# Reading a Mixed Surface: Nanobody Swaps Against a DUF724-Domain Protein

Some protein surfaces ask a binder for two things at once. This one sets greasy and aromatic side chains among arginines, with a histidine at one edge and an acidic loop nearby. A binder must bury hydrophobic surface without stranding charge, and match the arginines without giving up close packing.

The target is DUF724 domain-containing protein 3-like from jujube (*Ziziphus jujuba*); the sequence shown may be only one domain of it. The binder is a nanobody, a single antibody domain that reaches its target mainly through three loops, CDR1 to CDR3. All structures and outcomes here are computed, not measured, and may be mistaken.

Target sequence: MANRVRPVVEICKKEEGSQEIYYQLGSILDAISNGNSNGQQYCKVEYRVRNADNTTSMVTEVVAASDIRPQPEPPATAEFSVSQKVNVYKNGGWRVGNVTAKVDQLNYIVRFLGSGNEEMFLRHSLRLHQDWVNGNWI

Starting binder sequence: QVQLVESGGGLVQPGGSLRLSCAASRSISNFYIVGWYRQAPGKERESVASHAYYEGPLYADSVKGRFTISRDNAKNTVYLQMNSLKPEDTAVYYCTTLDFLLDEESWGQGTQVTVSS

Folding the sequences together gives this model.
């Protein structure tokens, strides 16, 4: 049996204790049909989580197919403006926030939407925030 | 974590060139950000260059036009070509990687670059 490289997808999840969403990077393992559902499709996914001891574990989970999106292609954006809504990579996924400062060509400060905490990130750890609605980026 | 080993540092005269290499202990995929930082004596560590596969390279203003970051995923190696070196470039240079899939940030132990007459 030949092994296949599984495409990387993003799984929309909610932060614990918050209404804020984030996009967990992961892979689809299986598509699952539920004969008793009203046409709702599910997928078995896998992704890594960081444990309290700074190790990582592989997790599998069944999620609604509607919570899965492809990875967006980054638009050709040379820099981000203060107040711009962005995603920033942290802890295995893309967190939502706003730029609060451009420190230099390589570094930005982002305030997270839920916590209000600010941190400095590499420009390459940032991307424009995009929504995936009915199979389209908006 | 991936292990990173830098090489190619040394003593060079102003105006000279060096090429730093950073060998990774396992595959670097398109989901890695790779980068170089440096730290001069008595100064804070600063970003020098960063490369994301789909977005290409970015550079600190102080090195733009003189330094080039690249990577060779087939060889699991990151490079920093340093041209027109100045005494101000004297520092320990660190290779870094961030793996988006594994949520892993890794740093090499550094290689010394000294630009002096």
């Amino acid at each position: 049996m030949a092994n296949r490289v599984r495409p990387v997808v993003e799984i929309c999840k909610k932060e614990e204790g918050s209404q804020e969403i984030y996009y967990q990077l992961g892979s689809i393992l299986d598509a699952i049909s539920n004969g008793n559902s009203n046409g709702q499709q599910y997928c078995k996914v896998e992704y890594r989580v960081r444990n309290a001891d700074n190790t990582t574990s592989m997790v599998t989970e069944v999620v609604a197919a509607s919570d899965i999106r492809p990875q967006p292609e980054p638009p050709a954006t040379a820099e981000f403006s203060v107040s711009q809504k962005v995603n920033v990579y942290k802890n295995g996924g893309w967190r939502v926030g706003n730029v609060t400062a451009k420190v230099d060509q390589l570094n930005y400060i982002v305030r997270f939407l839920g916590s209000g905490n600010e941190e400095m990130f590499l420009r390459h750890s940032l991307r424009l925030h995009q929504d995936w609605v009915n199979g389209n980026w908006i | 974590q991936v292990q990173l080993v830098e090489s190619g540092g040394g003593l060079v005269q102003p105006g000279g060139s060096l090429r730093l290499s950073c060998a990774a202990s396992r595959s670097i995929s398109n989901f890695y950000i790779v980068g170089w930082y440096r730290q001069a004596p008595g100064k804070e560590r600063e970003s020098v260059a960063s490369h994301a596969y789909y977005e290409g390279p970015l550079y600190a203003d102080s090195v733009k036009g003189r330094f080039t970051i690249s990577r060779d995923n087939a060889k699991n190696t990151v490079y920093l070509q340093m041209n027109s070196l100045k005494p101000e470039d004297t520092a320990v240079y660190y290779c870094t990687t961030l793996d988006f899939l594994l949520d892993e940030e890794s740093w090499g132990q550094g290689t010394q670059v000294t630009v002096s007459s």

Both chains are numbered sequentially from their first residue. In the starting model, the binder's CDR2 gathers around the target's His124 and Arg123. Its CDR3 lies across Tyr89, Trp94, Arg48 and Arg50, while Phe31 in CDR1 touches Val8 and Gln71. Each design below alters the current lead, which at first is this starting binder.

## 1. F100D

Phe100 sits in CDR3. Its backbone hydrogen-bonds to the target's Tyr89, and its ring rests on Tyr89 and Trp94. The swap puts a short, charged aspartate there.

Following F100D, this binder is predicted to bind the target much less tightly, so the lead stays. The model finds no reliable placement for Asp100. A likely reason is that a charged group is a poor substitute for a ring beside two aromatics.

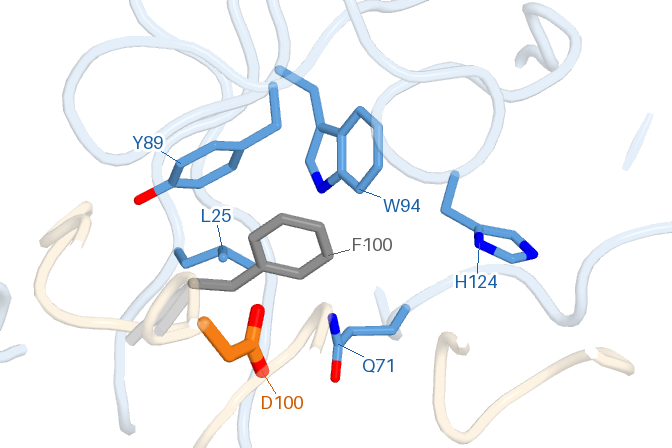
F100D laid onto the earlier design's pose, with the old side chain gray, the new one orange, and target residues including Tyr89 and Trp94 blue. Each close-up shows one of several predicted models, with close polar atoms joined by dashes; some don't hold up in repeat predictions, and the text doesn't count them.

## 2. E55D and L98R

Glu55, in CDR2, forms a salt bridge with the target's Arg123 and packs against His124. Leu98, in CDR3, packs on Tyr89. One swap shortens an acid; the other replaces a greasy side chain with a positive one.

E55D with L98R in the binder is expected to lower affinity for the target sharply, and the lead is kept. Neither new residue is placed with confidence. Arginine may suit Leu98's greasy contact badly, but the pair cannot show which swap does the harm.

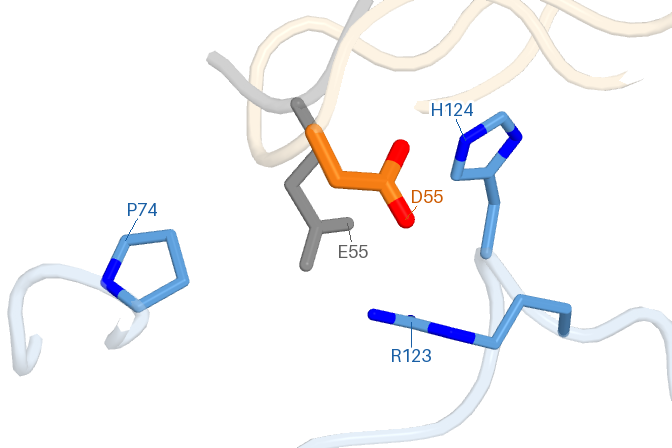
E55D laid onto the earlier design's pose, near the target's Pro74, Arg123 and His124.

## 3. A52M

Ala52 is a small CDR2 residue packed against the target's His124. Methionine keeps the hydrophobic character but is much longer.

A52M is predicted to leave the binder's hold on the target far looser than the current lead's, so it is not carried forward. The modelled position of Met52 is unreliable. The added length may simply not fit where alanine did.

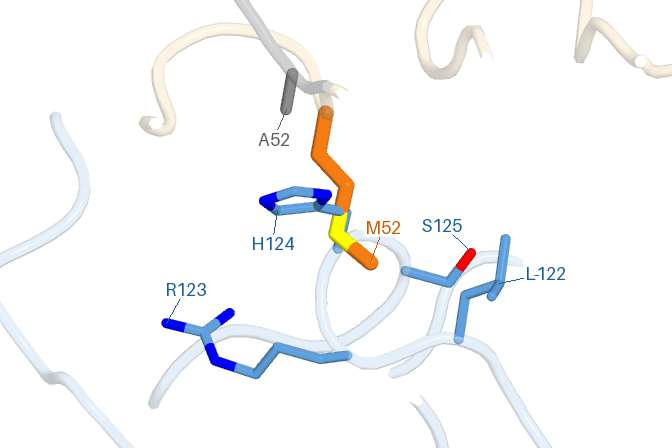
A52M laid onto the earlier design's pose, near the target's Leu122, Arg123, His124 and Ser125.

## 4. Y54W

Tyr54, in CDR2, packs on the target's Pro74. Tryptophan offers a larger aromatic surface.

Following Y54W, this binder is predicted to bind less tightly, and the lead stands. Trp54 still packs on Pro74, but Phe31 loses its contact with Val8. The larger ring apparently brings no new contact to offset that loss.

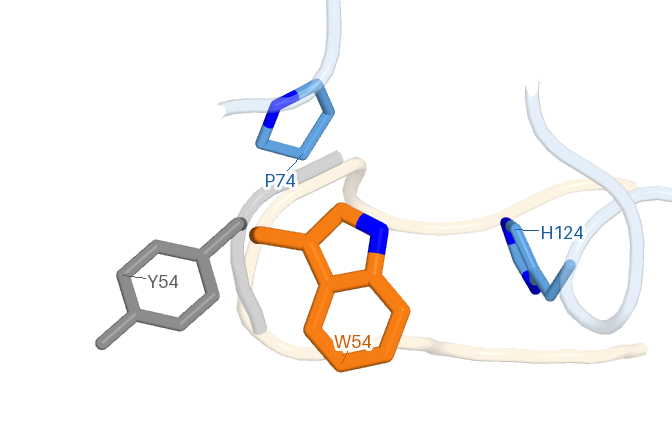
Y54W beside the target's Pro74 and His124.

## 5. Y54K

The same Tyr54, still packed on the target's Pro74, now becomes lysine: long, flexible and positively charged.

Y54K in the binder is expected to raise affinity for the target, and this design becomes the current lead. Lys54 shows no lasting contact of its own, so the contacts do not explain the gain. Attraction to the nearby acidic Glu73 is one possibility.

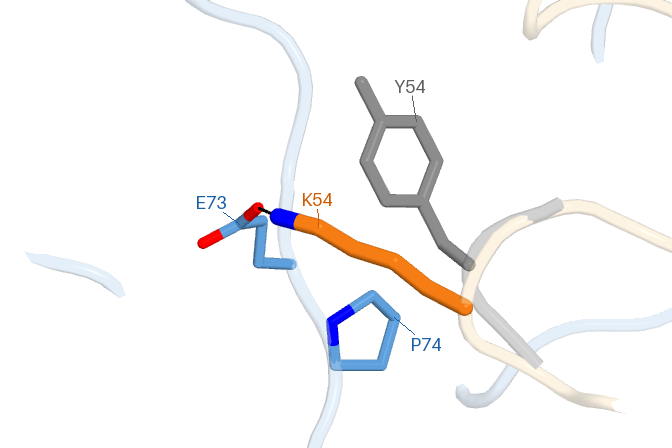
Y54K beside the target's Glu73 and Pro74.

## 6. A52H and L58V

Two CDR2 residues change. Ala52 packs on the target's His124, and Leu58 packs on both Arg123 and His124. Histidine enlarges the first; valine trims the second.

The pair is predicted to leave the binder's hold much looser than that of the lead, which remains the Lys54 design. Neither new side chain is confidently placed. Extra bulk at 52 and lost packing at 58 could both contribute, and this design does not separate them.

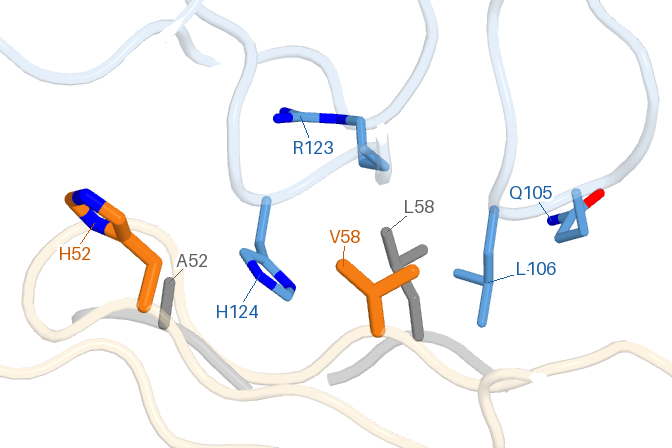
A52H and L58V near the target's Gln105, Leu106, Arg123 and His124.

## 7. E105L

Glu105 lies late in CDR3 and has no lasting contact with the target. The swap exchanges its negative charge for a greasy side chain.

Following E105L, this binder is predicted to bind the target less tightly, and the lead is unchanged. Leu105 gains no contact. Elsewhere, Phe31 loses Val8 and Gln71, and Asp103 loses its hydrogen bond to Tyr89. The contacts do not show how a residue away from the interface causes this.

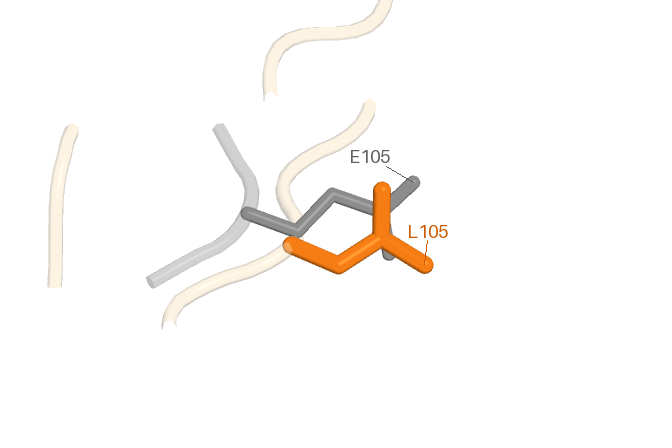
E105L, with no target residue close enough to be drawn.

## 8. E55D and D103T

Glu55 again bridges to the target's Arg123 and packs on His124. Asp103, in CDR3, forms a salt bridge and a backbone hydrogen bond with Arg50, hydrogen-bonds to Tyr89 and to the backbone of Gly92, and packs on Asn91 and Gly92. Threonine is polar but uncharged.

E55D with D103T in the binder is expected to lower affinity, so the lead holds. Asp55 only grazes His124. Thr103 turns to Arg48 and Gly92, and the bridge to Arg50 is gone, as an uncharged side chain would dictate. The binder's Asp61 also comes close to the target's Asp104, a pairing of like charges.

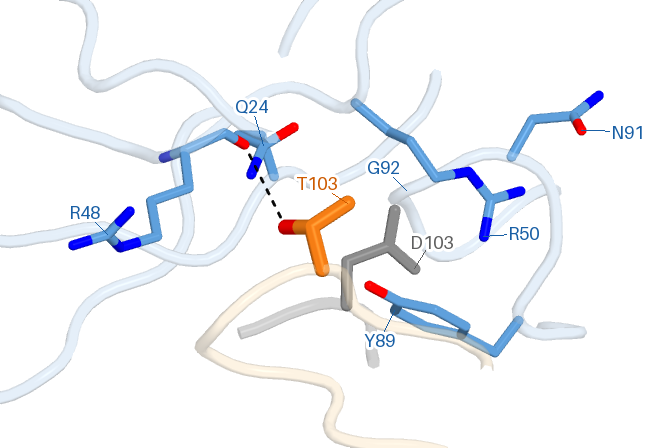
D103T near target residues including Arg48, Arg50, Tyr89 and Gly92.

## 9. S50R and L102A

Ser50, in CDR2, hydrogen-bonds to the target's His124. Leu102, in CDR3, packs on Arg48. One position gains a large positive group; the other loses most of its side chain.

Together, S50R and L102A are predicted to leave the binder's hold much looser, and the lead stays. The model is unsure of both residues. Arg50 would add positive charge near the target's Arg123, and Ala102 has less surface to pack, but their shares cannot be divided.

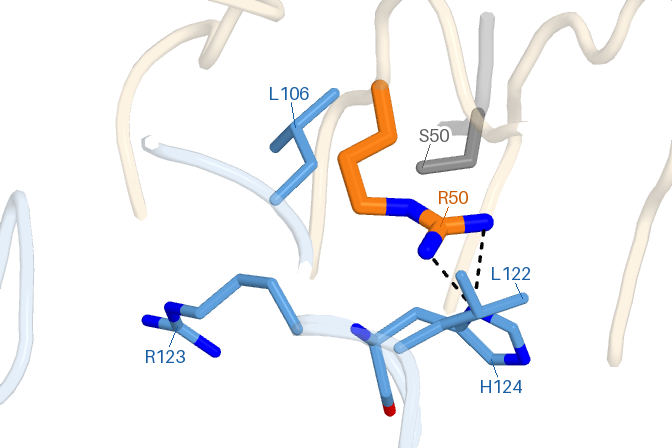
S50R near the target's Leu106, Leu122, Arg123 and His124.

## 10. P57L

Pro57, in CDR2, makes only slight contact with the target's His124. Leucine is also hydrophobic but lacks proline's rigid ring.

Following P57L, this binder is predicted to bind far less tightly, and the lead is retained. Leu57 has no dependable placement. So little contact is at stake that the cause may lie in the loop itself, which loses a stiffening residue.

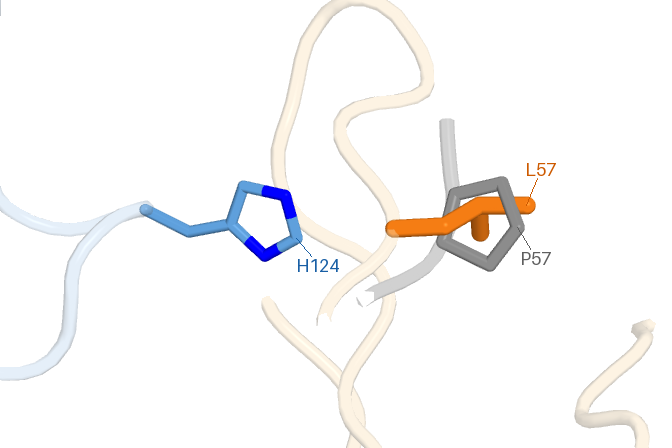
P57L laid onto the earlier design's pose, near the target's His124.

## 11. F100D, with Lys54 present

This swap returns in a lead that now carries Lys54. Phe100 still has its backbone hydrogen bond to the target's Tyr89 and packs on Tyr89 and Trp94.

F100D in this binder is expected to lower affinity greatly, so the lead does not change. Here Asp100 is placed: it keeps the backbone bond and touches Tyr89, but loses Trp94. Phe31 also loses Val8 and Gln71, and Ile33 loses Ser125. The likely reason is again charge where hydrophobic surface is wanted.

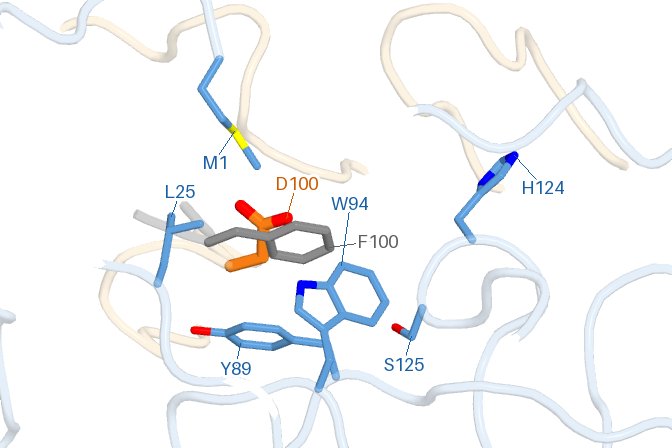
F100D near target residues including Leu25, Tyr89, Trp94 and His124.

## 12. E55D

Here the shorter acid is tried alone. Glu55 has its salt bridge with the target's Arg123 and its packing on His124.

E55D is predicted to leave the binder's hold about as it was; the lead is kept. Asp55 still packs on His124, but the salt bridge disappears, as do Phe31's contacts with Val8 and Gln71. The bridge may therefore add little in this model. By comparison with the earlier pair on this same lead, D103T probably accounts for most of that pair's loss.

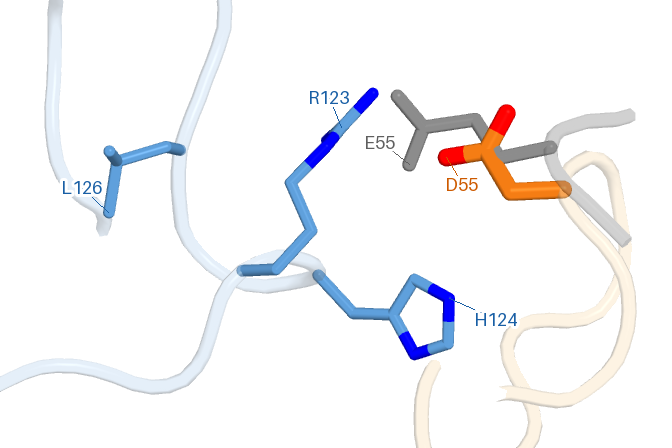
E55D near the target's Arg123, His124 and Leu126.

## 13. A52Q and G56S

Ala52 packs on the target's His124, and the backbone of Gly56 hydrogen-bonds to the same histidine. Both swaps add polar side chains.

Following A52Q and G56S, this binder is predicted to bind much less tightly, and the lead stands. Neither residue is reliably positioned. Added size in a close-fitting part of CDR2 is a plausible reason, though the two effects remain entangled.

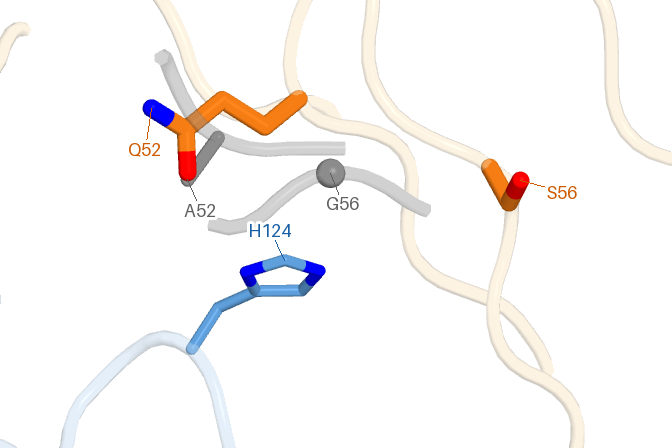
A52Q and G56S near the target's His124.

## 14. F100Y and D103Y

Phe100 covers the target's Tyr89 and Trp94, with its backbone bonded to Tyr89. Asp103 holds Arg50 by charge and also engages Tyr89, Asn91 and Gly92. Both become tyrosine.

F100Y with D103Y in the binder is expected to lower affinity greatly, and the lead remains. Tyr100 keeps only Trp94. Tyr103 finds Val8, Leu25, Gly26 and Arg48, but cannot replace the salt bridge to Arg50. That missing charge pair is a likely contributor, though the swaps are not separated.

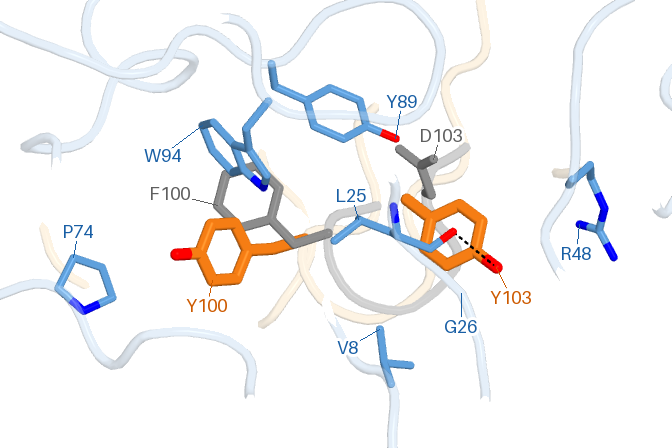
F100Y and D103Y, with the old binder laid onto the new pose, near target residues including Leu25, Arg48, Tyr89 and Trp94.

## 15. P57Y

Pro57, which just reaches the target's His124, now becomes a large aromatic residue.

P57Y is predicted to leave the binder's hold far looser than the lead's, so the lead is unchanged. Tyr57 cannot be placed with confidence. As with leucine, loss of proline's stiffness is a possible reason.

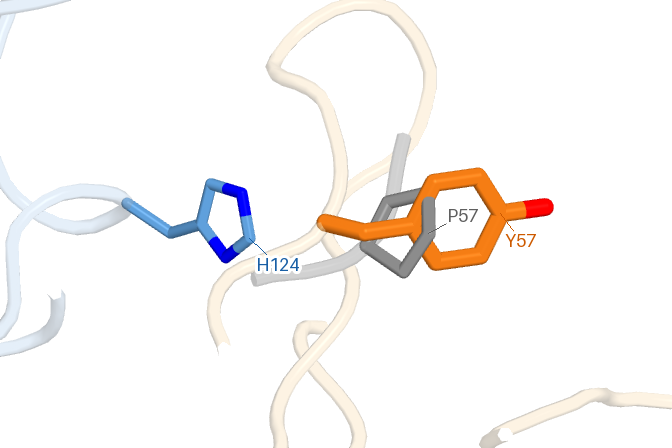
P57Y laid onto the earlier design's pose, near the target's His124.

## 16. F100L

Phe100 still packs on the target's Tyr89 and Trp94 and bonds to Tyr89 through its backbone. Leucine is smaller and not aromatic, but still greasy.

Following F100L, this binder is predicted to bind more tightly, and it becomes the current lead. Leu100 keeps every contact Phe100 had, while Asp103 loses its packing on Asn91. Retained hydrophobic character fits the result, but the contacts do not explain why leucine does better than phenylalanine.

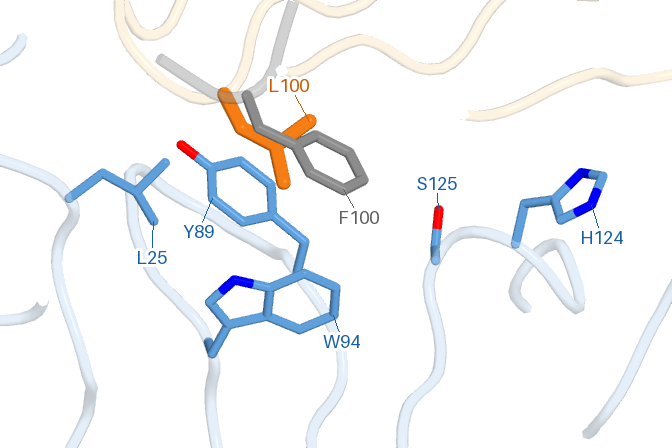
F100L near target residues including Leu25, Tyr89, Trp94 and His124.

## 17. S50I and L102E

Ser50 hydrogen-bonds to the target's His124, and Leu102 packs on Arg48. Isoleucine removes the first residue's polar group; glutamate brings a negative charge to face the arginine.

S50I with L102E in the binder is expected to lower affinity greatly, so the Leu100 design stays in the lead. Glu102 does form a salt bridge with Arg48, and Ile50 packs on His124. Yet the whole pose shifts, and Phe31 loses Val8, Leu25 and Gln71. One new charge pair apparently does not pay for that rearrangement.

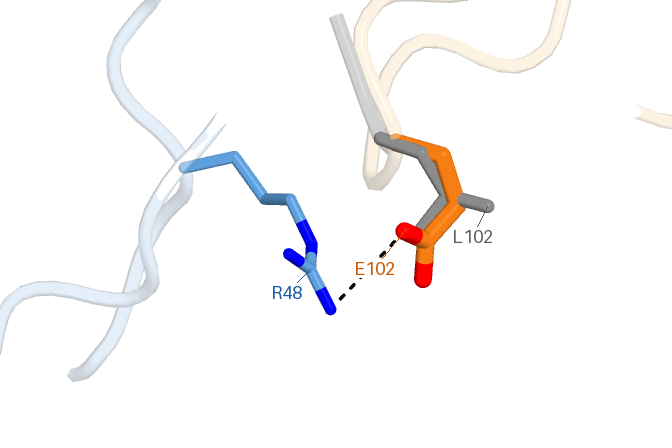
L102E beside the target's Arg48.

## 18. F31P and L102F

Phe31, in CDR1, packs on the target's Val8, Leu25 and Gln71; Leu102 packs on Arg48. Proline makes the first residue smaller, and phenylalanine makes the second larger.

The two swaps are predicted to leave the binder's hold tighter, and this design becomes the lead. Pro31 keeps only Val8, and Phe102 still packs on Arg48. Meanwhile Leu101 gains Leu25 and Gly26, and Lys54 forms a salt bridge with Glu73. These gains may outweigh what Phe31 gave up, but credit cannot be assigned to either swap.

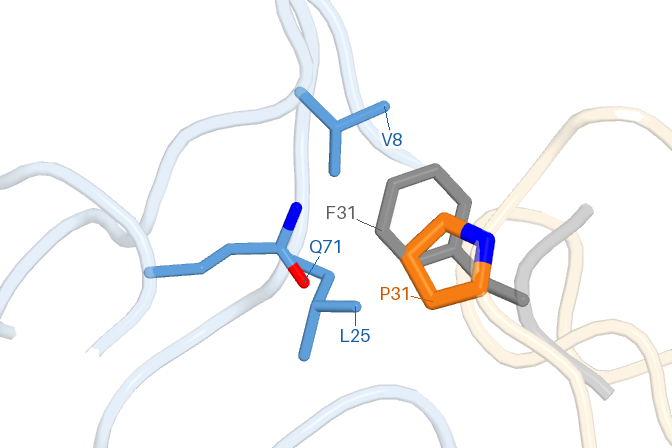
F31P near the target's Val8, Leu25 and Gln71.

## The final design

The last lead is the best overall. It carries F31P, Y54K, F100L and L102F, and is predicted to bind far more tightly than the starting binder.

Final binder sequence: QVQLVESGGGLVQPGGSLRLSCAASRSISNPYIVGWYRQAPGKERESVASHAYKEGPLYADSVKGRFTISRDNAKNTVYLQMNSLKPEDTAVYYCTTLDLLFDEESWGQGTQVTVSS

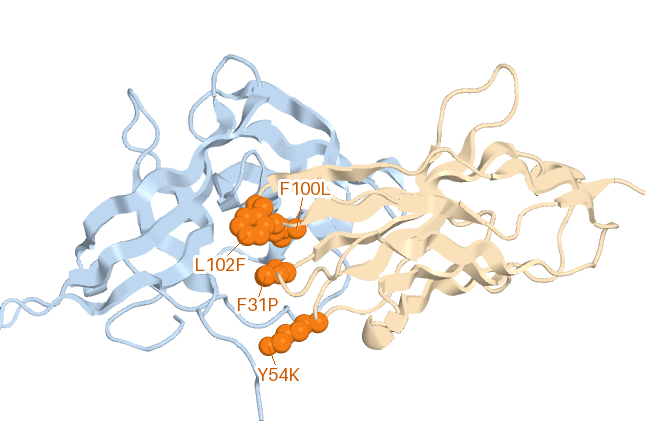
The whole final complex, with the target pale blue, the binder pale orange, and side chains that differ from the start shown as orange spheres.

## What this target wants from a binder

The predictions favor a compact CDR2 around the target's His124. Position 52 does best small: methionine alone is costly, and histidine and glutamine fare badly in pairs. Pro57 is worth keeping despite its slight contact. Ser50 and Gly56 look best left alone, though their swaps were tested only in company. At 55 an acid suffices, since aspartate does about as well as glutamate. At 54, near Glu73, lysine is favored over tyrosine, and tryptophan is not.

In CDR3, position 100 needs a greasy side chain against Tyr89 and Trp94. Leucine is favored, and aspartate should be avoided. Position 103 calls for an acid to hold Arg50; threonine and tyrosine both lose that bridge in designs that do worse. Position 102 appears to suit a large hydrophobic residue over Arg48, but every test there came with a second swap. The same doubt covers proline at 31, and leucine at 98 and 58. Glu105 is better kept, though its role is unexplained.

The broader lesson is to match charge where an arginine or glutamate is within reach, keep grease on the aromatics, and avoid bulk where the fit is already close. A new contact, even a salt bridge, is no guarantee of a better predicted binder if the rest of the interface has to move.